The target is rubrerythrin: MASQKLLDLIIEAMKDERHDRKKYKLMMEMTKSDLVRNQIRFAYIDEGIHYKMFRQIYFELTGKWIDVVRPPVKLAPTLIGNVKTSIDGELAAVEMYREIRSMLTLRSQRDRLFRIITDEQEHATRFVYVYSILK

The starting antibody Fv, with VH and VL each numbered sequentially: VH: QVQLVESGGGVVQPGRSLRLSCAASGFTFSSYEMHWVRQAPGKGLEWVAVISSDGSEKYSVDSVKGRFTISRDNSKNTLFLQMNSLRAEDTAVYYCAKVRTVVPPDDAMDVWGQGTTVTVSS VL: QSVLTQPPSVSAAPGQKVTISCSGSSSNIVGNDVSWYQQLPGTAPKLLIYDDDDRPSGIPDRFSGSKSGTSTTLGITGLQTGDEADYYCGTYDDDLKGGVFGGGTKLTVL

Backbone model:
Amino acid sequence: MASQKLLDLIIEAMKDERHDRKKYKLMMEMTKSDLVRNQIRFAYIDEGIHYKMFRQIYFELTGKWIDVVRPPVKLAPTLIGNVKTSIDGELAAVEMYREIRSMLTLRSQRDRLFRIITDEQEHATRFVYVYSILK
Amino acid sequence: QVQLVESGGGVVQPGRSLRLSCAASGFTFSSYEMHWVRQAPGKGLEWVAVISSDGSEKYSVDSVKGRFTISRDNSKNTLFLQMNSLRAEDTAVYYCAKVRTVVPPDDAMDVWGQGTTVTVSS
Amino acid sequence: QSVLTQPPSVSAAPGQKVTISCSGSSSNIVGNDVSWYQQLPGTAPKLLIYDDDDRPSGIPDRFSGSKSGTSTTLGITGLQTGDEADYYCGTYDDDLKGGVFGGGTKLTVL
């Protein structure tokens, strides 16, 4: 039986993934640079995949499908401001998702979290690169 | 004024070919993915094909694969659909459509042309 | 049949509210952005809703979108006779690698 703490963290992850997908879509609209836009696009695509993966894991743990309302997205006034907050968000996600992974017991679930965690670290790296372009 | 105008429709026999064109104006055509969507008489919308902004990636619905080819000429702001080996079931109004933003093909189609009619009959 | 399932028709009186449902799957609605389109008789489709619940400029707020799981819903309040049209949901499908539409819903305002 999955703990309530694990389930609450998965729900929070699902909210974060929906939030960040919308945020990154809006950020891509804030630039004319194909290079910058393409870096953000990698994160945008992954957030949809991660949402589905967390949703599937929740079903595997509970036998029930759960869905979340997307939290409101509030952008900073500038693209570079949003890049900075996205770096912080991606790194915070790495920490939270490692905690989720530590509570999972099935290898297939743990391997999916490993992919998600390494994707979030990749996103932070891409946003640092974007920061260096925009600075 | 963002505008899409399709042309090239007509009445043709099964097995023949047609080439549809879509002339774009009022936006930076080369930045946007473009779609073809069709609608058979009295039926709903059916997605047909998409092409990436630079033309390097193309996808189409299984029923037209190998027969229809989407292409674009960014220097002329024109989208094309080459339709070969036409069948009766390809009879439809064909629309071109622009995605709302430069984000991947899962975005909404915010501008549509008026459509061009293709009729495939013996 | 259509990848996304919509009721064939709905109806309501002027001034009332109607909802139009659209059912899909985890390969489309769950992870991808949902759009809604209005097609007035004899015209091309027009975008009503994008990104699940956003309205383009010029679309009144009596049109709304929502999404839960594998389902999405278009809401129309304050029905007007000019709202008689066909309505389509649309999204991307990960397995088909392309766009998919619902079969369409004819709205009649009585």
């Amino acid at each position: 039986m999955a703990s309530q703490k694990l389930l609450d963290l998965i729900i929070e992850a699902m909210k974060d993934e929906r939030h960040d997908r919308k945020k990154y879509k809006l950020m891509m609209e804030m630039t004319k640079s194909d290079l910058v836009r393409n870096q953000i696009r990698f994160a945008y695509i992954d957030e949809g995949i991660h949402y589905k993966m967390f949703r599937q894991i929740y079903f595997e743990l509970t036998g029930k499908w759960i869905d979340v309302v997307r939290p409101p997205v509030k952008l900073a006034p500038t693209l570079i401001g949003n890049v900075k907050t996205s770096i912080d968000g991606e790194l915070a996600a790495v920490e939270m998702y490692r905690e989720i992974r530590s509570m999972l017991t099935l290898r297939s679930q743990r391997d999916r979290l490993f992919r998600i965690i390494t994707d979030e670290q990749e996103h932070a790296t891409r946003f640092v690169y974007v920061y260096s372009i925009l600075k | 004024q963002v505008q899409l105008v399709e042309s090239g429709g007509g009445v043709v026999q099964p097995g023949r070919s047609l080439r549809l064109s879509c002339a774009a104006s009022g936006f930076t055509f080369s930045s946007y993915e473009m779609h073809w969507v069709r609608q058979a008489p009295g039926k709903g919308l059916e997605w047909v094909a998409v092409i990436s902004s630079d033309g390097s990636e193309k996808y189409s619905v299984d029923s037209v694969k190998g027969r229809f080819t989407i292409s674009r000429d960014n220097s002329k702001n024109t989208l094309f659909l080459q339709m070969n080996s036409l069948r009766a079931e390809d009879t439809a109004v064909y629309y071109c459509a622009k995605v709302r933003t430069v984000v991947p093909p899962d975005d909404a189609m915010d501008v549509w042309g008026q459509g061009t009619t293709v009729t495939v009959s013996s | 049949q259509s990848v996304l399932t919509q009721p064939p028709s709905v109806s309501a009186a002027p001034g009332q509210k109607v909802t139009i449902s659209c059912s899909g799957s985890s390969s489309n609605i769950v992870g991808n952005d949902v759009s809604w389109y209005q097609q007035l008789p004899g015209t091309a489709p027009k975008l009503l809703i994008y990104d699940d619940d956003d309205r383009p400029s010029g679309i009144p707020d009596r049109f709304s979108g929502s999404k839960s799981g594998t389902s999405t819903t278009l809401g129309i309040t304050g029905l007007q006779t000019g709202d008689e049209a066909d309505y389509y949901c649309g999204t991307y499908d990960d397995d088909l690698k392309g766009g998919v539409f619902g079969g369409g819903t004819k709205l009649t305002v009585l």

All structures and binding outcomes here are computational predictions, and none has been measured.

## Round 1: VL D33S

Provided VL D33S is present, the binder's hold on the target is predicted to loosen sharply. In the starting design, our first baseline, this CDR-L1 aspartate forms salt bridges with target R21 and K25 and a hydrogen bond to target Y44. With serine, the model cannot place the binder reliably, plausibly because a short, neutral side chain cannot replace that charge pairing.

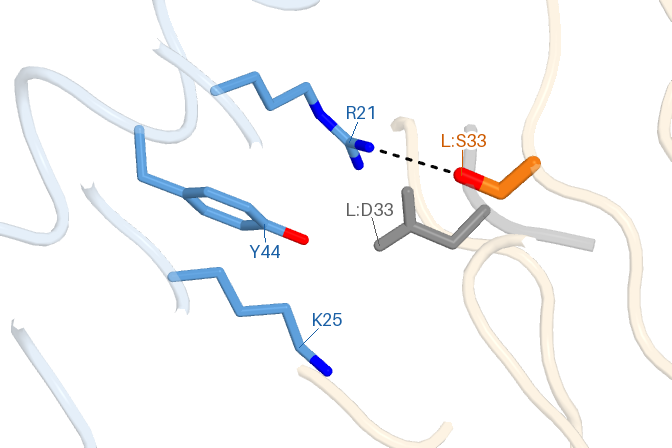
VL D33S, with the old side chain in gray, the new one in orange and target R21, K25 and Y44 in blue. Each close-up shows one of several predicted models, with close polar atoms joined by dashes; the description keeps to bonds found in a majority of the models.

## Round 2: VL D52Q

Modeling suggests that, with VL D52Q, the binder loses much of its affinity. The CDR-L2 aspartate pairs with target R18, whereas the glutamine variant has no dependable bound structure. Glutamine can still form hydrogen bonds, so the missing negative charge is a likely cause. The baseline keeps its aspartate.

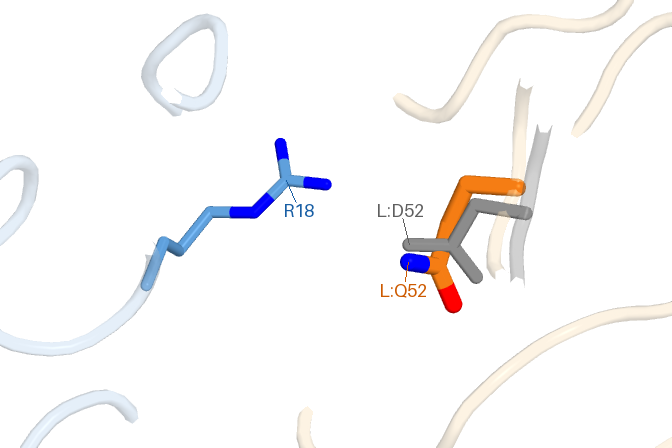
VL D52Q beside target R18.

## Round 3: VL V30Y

The prediction for VL V30Y: strongly affinity-reducing. This CDR-L1 valine rests against target Y51 and R55. Tyrosine leaves the binding arrangement uncertain, so its contacts cannot be read, but its large ring may not fit where the compact valine sits. The mutation is dropped.

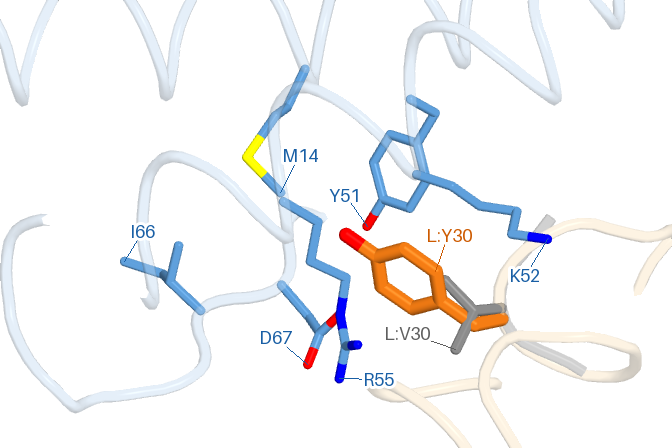
VL V30Y overlaid on the baseline pose, with target M14, Y51, K52, R55, I66 and D67.

## Round 4: VL Y92R

Against the target, the VL Y92R variant is predicted to perform better than the baseline. Neither tyrosine nor arginine at this CDR-L3 position makes a persistent contact with the target, so the contacts do not explain the gain. An indirect effect on neighboring loops is possible. VL Y92R joins the baseline.

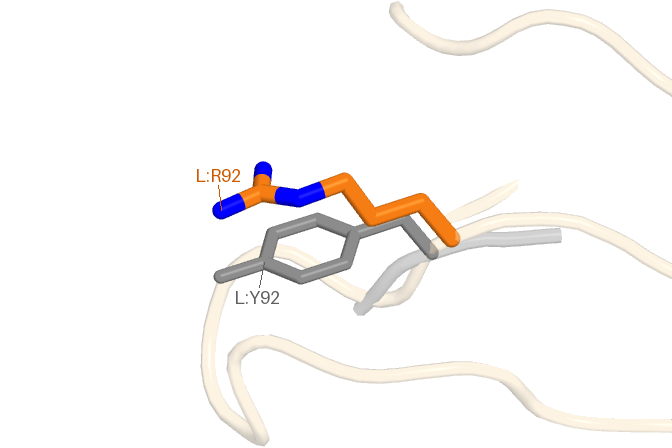
VL Y92R, with no target residue near enough to draw.

## Round 5: VH E57K

With VH E57K present, the binder's hold is expected to stay about the same. This CDR-H2 position has no lasting target contact as either glutamate or lysine, which may be why even a charge reversal matters little. The mutation is not carried forward.

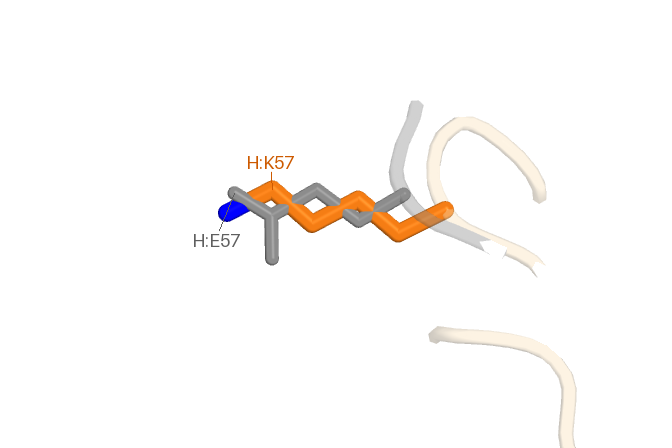
VH E57K, with no target residue within drawing range.

## Round 6: VL D51Y

Modeling suggests that VL D51Y costs the binder affinity. The CDR-L2 aspartate forms salt bridges with target K22 and K25 and also lies against K25. Tyrosine instead spreads across target K22, K25, L26 and E29, hydrogen bonding to E29.

Contacts shift elsewhere too: VH P105 and VL G31 gain backbone hydrogen bonds to target K25 and R21, respectively, while VH P104 stops packing against target R41. The new contacts apparently do not repay the lost salt bridges, and the baseline stands.

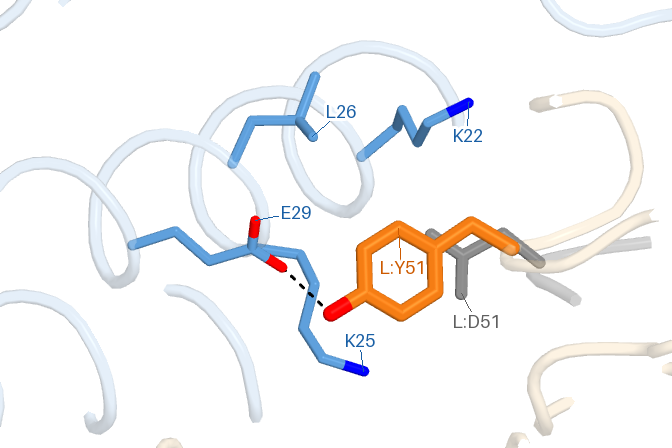
VL D51Y with target K22, K25, L26 and E29.

## Round 7: VL V30K

The computed effect of VL V30K is a large drop in affinity. Valine's packing against target Y51 and R55 gives way to a complex too uncertain to interpret. Like tyrosine, lysine may be too large here, and its charge could also repel target R55. Valine stays.

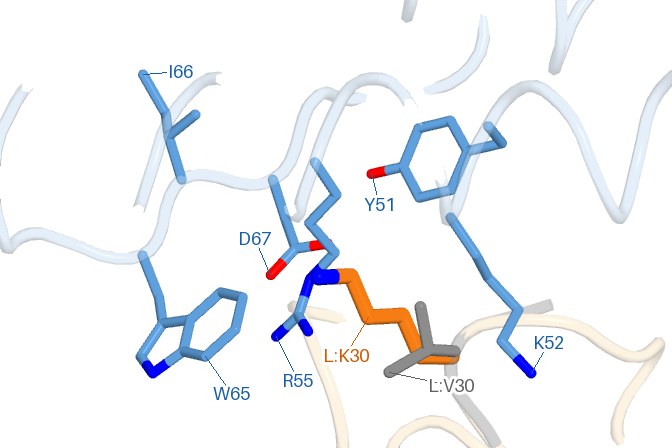
VL V30K superimposed on the baseline pose, with target Y51, K52, R55, W65, I66 and D67.

## Round 8: VL N32Q

The VL N32Q variant is predicted to bind far worse than the baseline. The CDR-L1 asparagine only grazes target R21, and glutamine brushes target K52 instead. Elsewhere, VH R100 comes near the similarly charged target K22, and VL D51 gains a backbone hydrogen bond to target R70. Repulsion may contribute, but these shifts do not clearly explain so large a loss. The baseline is unchanged.

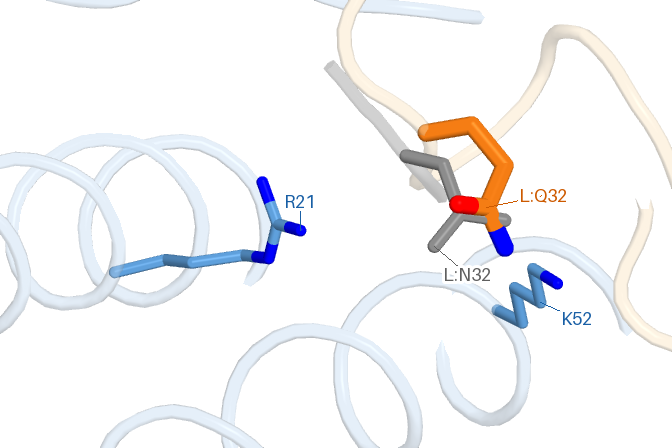
VL N32Q with target R21 and K52.

## Round 9: VL G31E

Once VL G31E is present, the modeled hold on the target loosens greatly. The CDR-L1 glycine makes only glancing contact with target R21, G48 and K52, while glutamate packs against K52 and forms a salt bridge with it. That looks favorable, so the cause probably lies elsewhere: the loop may need glycine's small size or backbone freedom. Glycine is kept.

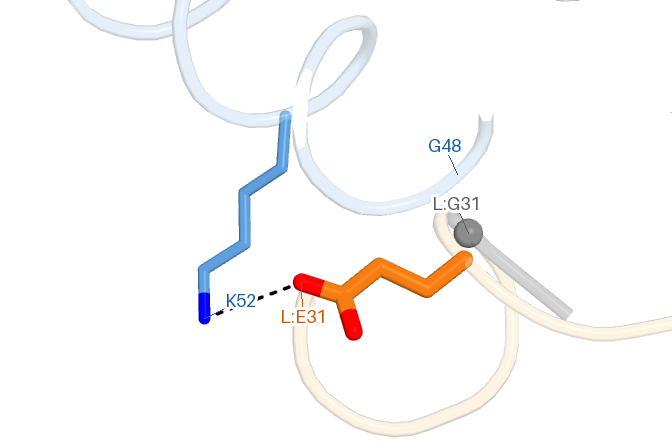
VL G31E with target G48 and K52.

## Round 10: VH P104V

Modeling suggests that, with VH P104V, the binder gains affinity. In the baseline, this CDR-H3 proline lies against target R41 and makes a backbone hydrogen bond to it. Valine leans on target Y44 instead.

Its neighbor VH V103 takes up a backbone hydrogen bond to target R41 and packs against target R37, while VH T101 loses its packing on target E29. Removing proline's ring may let the loop settle more favorably. VH P104V joins VL Y92R in the baseline.

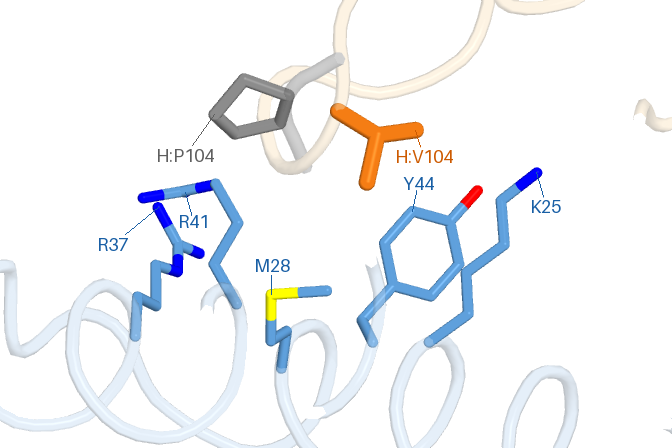
VH P104V with target K25, M28, R37, R41 and Y44.

## Round 11: VL D51N

The prediction for VL D51N: affinity-reducing. Asparagine still packs against target K25 and hydrogen bonds to it, but the salt bridges from this position to target K22 and K25 disappear. VL D53 picks up a salt bridge to target K22, and VL K67 a backbone hydrogen bond to target R18.

Because asparagine is nearly aspartate's shape, this result points to charge more clearly than the tyrosine result does. Aspartate remains in the baseline.

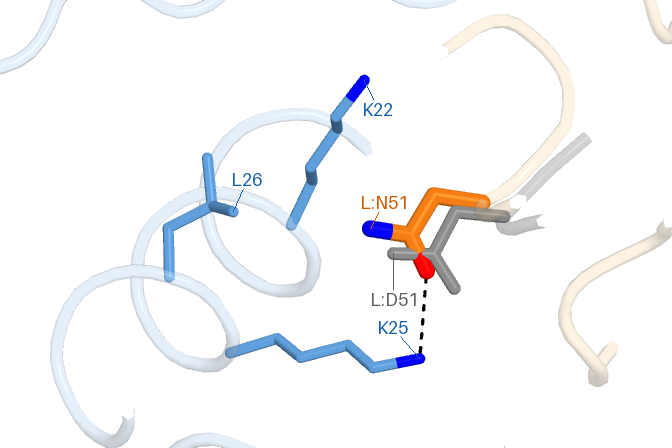
VL D51N with target K22, K25 and L26.

## Round 12: VH T101R

Against the target, the VH T101R variant is computed to perform far worse than the baseline. The CDR-H3 threonine hydrogen bonds to target E29. Arginine lies along target K25 and E29 without forming a salt bridge, and brings its positive charge near target K22. The lost hydrogen bond and added repulsion probably both count against it. Threonine is retained.

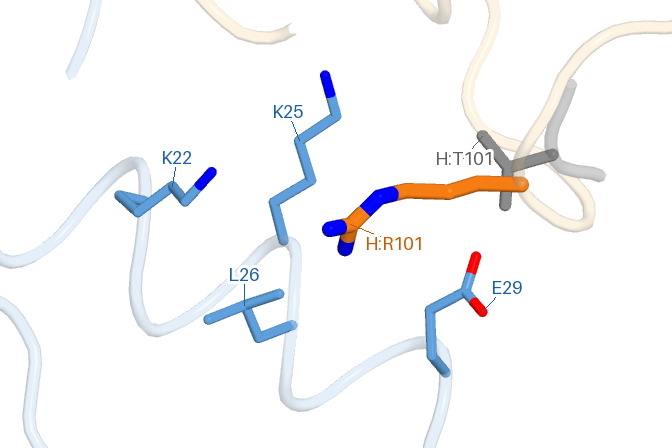
VH T101R with target K22, K25, L26 and E29.

## Round 13: VH V104E

Provided VH V104E is present, the binder's hold is predicted to tighten. Valine's packing against target Y44 is replaced by a backbone hydrogen bond to target R41. VH T101, V102 and V103 gain packing against target E29, R37 and K25, respectively. Meanwhile, VH V103 lets go of target R37 and R41, and VH D107 loses its salt bridge to target K25.

Glutamate makes no salt bridge of its own, so the gain may reflect a reseated loop or general attraction to this basic surface. It replaces valine in the baseline.

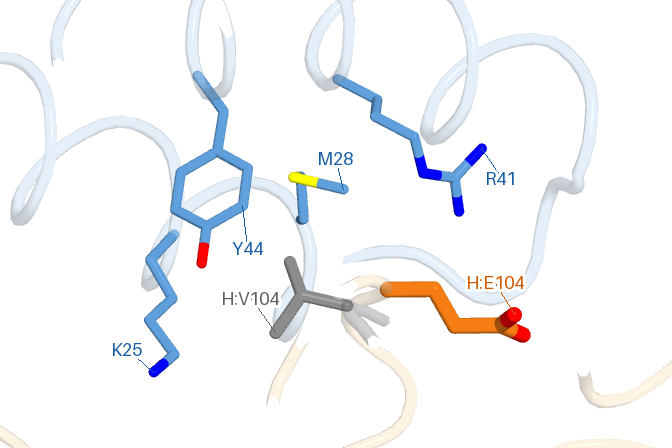
VH V104E with target K25, M28, R41 and Y44.

## Round 14: VL V30Q

Modeling suggests that VL V30Q brings a large loss of affinity. Glutamine preserves valine's packing against target Y51 and R55 and adds a hydrogen bond to R55, so the contacts do not account for the loss. Taken with tyrosine and lysine, it suggests that this site prefers a compact, nonpolar side chain. The mutation is discarded.

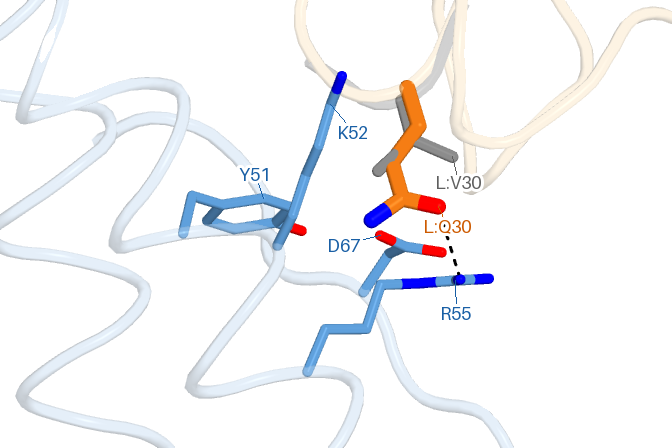
VL V30Q with target Y51, K52, R55 and D67.

## What the predictions favor

The best design carries VL Y92R and VH P104E, and is predicted to bind far better than the start, with a confidently modeled interface: VH: QVQLVESGGGVVQPGRSLRLSCAASGFTFSSYEMHWVRQAPGKGLEWVAVISSDGSEKYSVDSVKGRFTISRDNSKNTLFLQMNSLRAEDTAVYYCAKVRTVVEPDDAMDVWGQGTTVTVSS VL: QSVLTQPPSVSAAPGQKVTISCSGSSSNIVGNDVSWYQQLPGTAPKLLIYDDDDRPSGIPDRFSGSKSGTSTTLGITGLQTGDEADYYCGTRDDDLKGGVFGGGTKLTVL

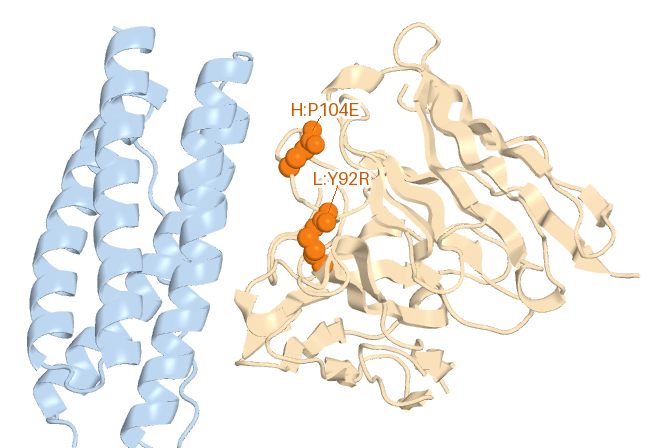
The whole final complex, with the target in pale blue, the binder in pale orange and side chains that differ from the start as orange spheres.

This mostly helical site is rich in lysine and arginine, and the predictions favor meeting it with acidic side chains. VL D33 pairs with target R21 and K25, VL D51 with target K22 and K25, and VL D52 with target R18 and R70. Every neutral replacement tried at these positions lowers predicted affinity. VL D53, D54 and D94 and VH D106 also form salt bridges in the final model, though they are untested.

In CDR-L1, the predictions favor small residues: valine at VL 30 against target Y51 and R55, followed by glycine and asparagine. In CDR-H3, they favor VH T101 hydrogen bonding to target E29, alongside the nonpolar packing of VH V102 and V103. At VH 104, glutamate is preferred to valine, and valine to proline. Arginine is favored at VL 92 for reasons the contacts do not reveal.

The predictions argue against neutralizing the tested aspartates, enlarging VL 30 to 32, or placing arginine at VH 101 near target K22. They also caution against judging a mutation by a new hydrogen bond or salt bridge alone, since either can accompany a large loss in modeled affinity.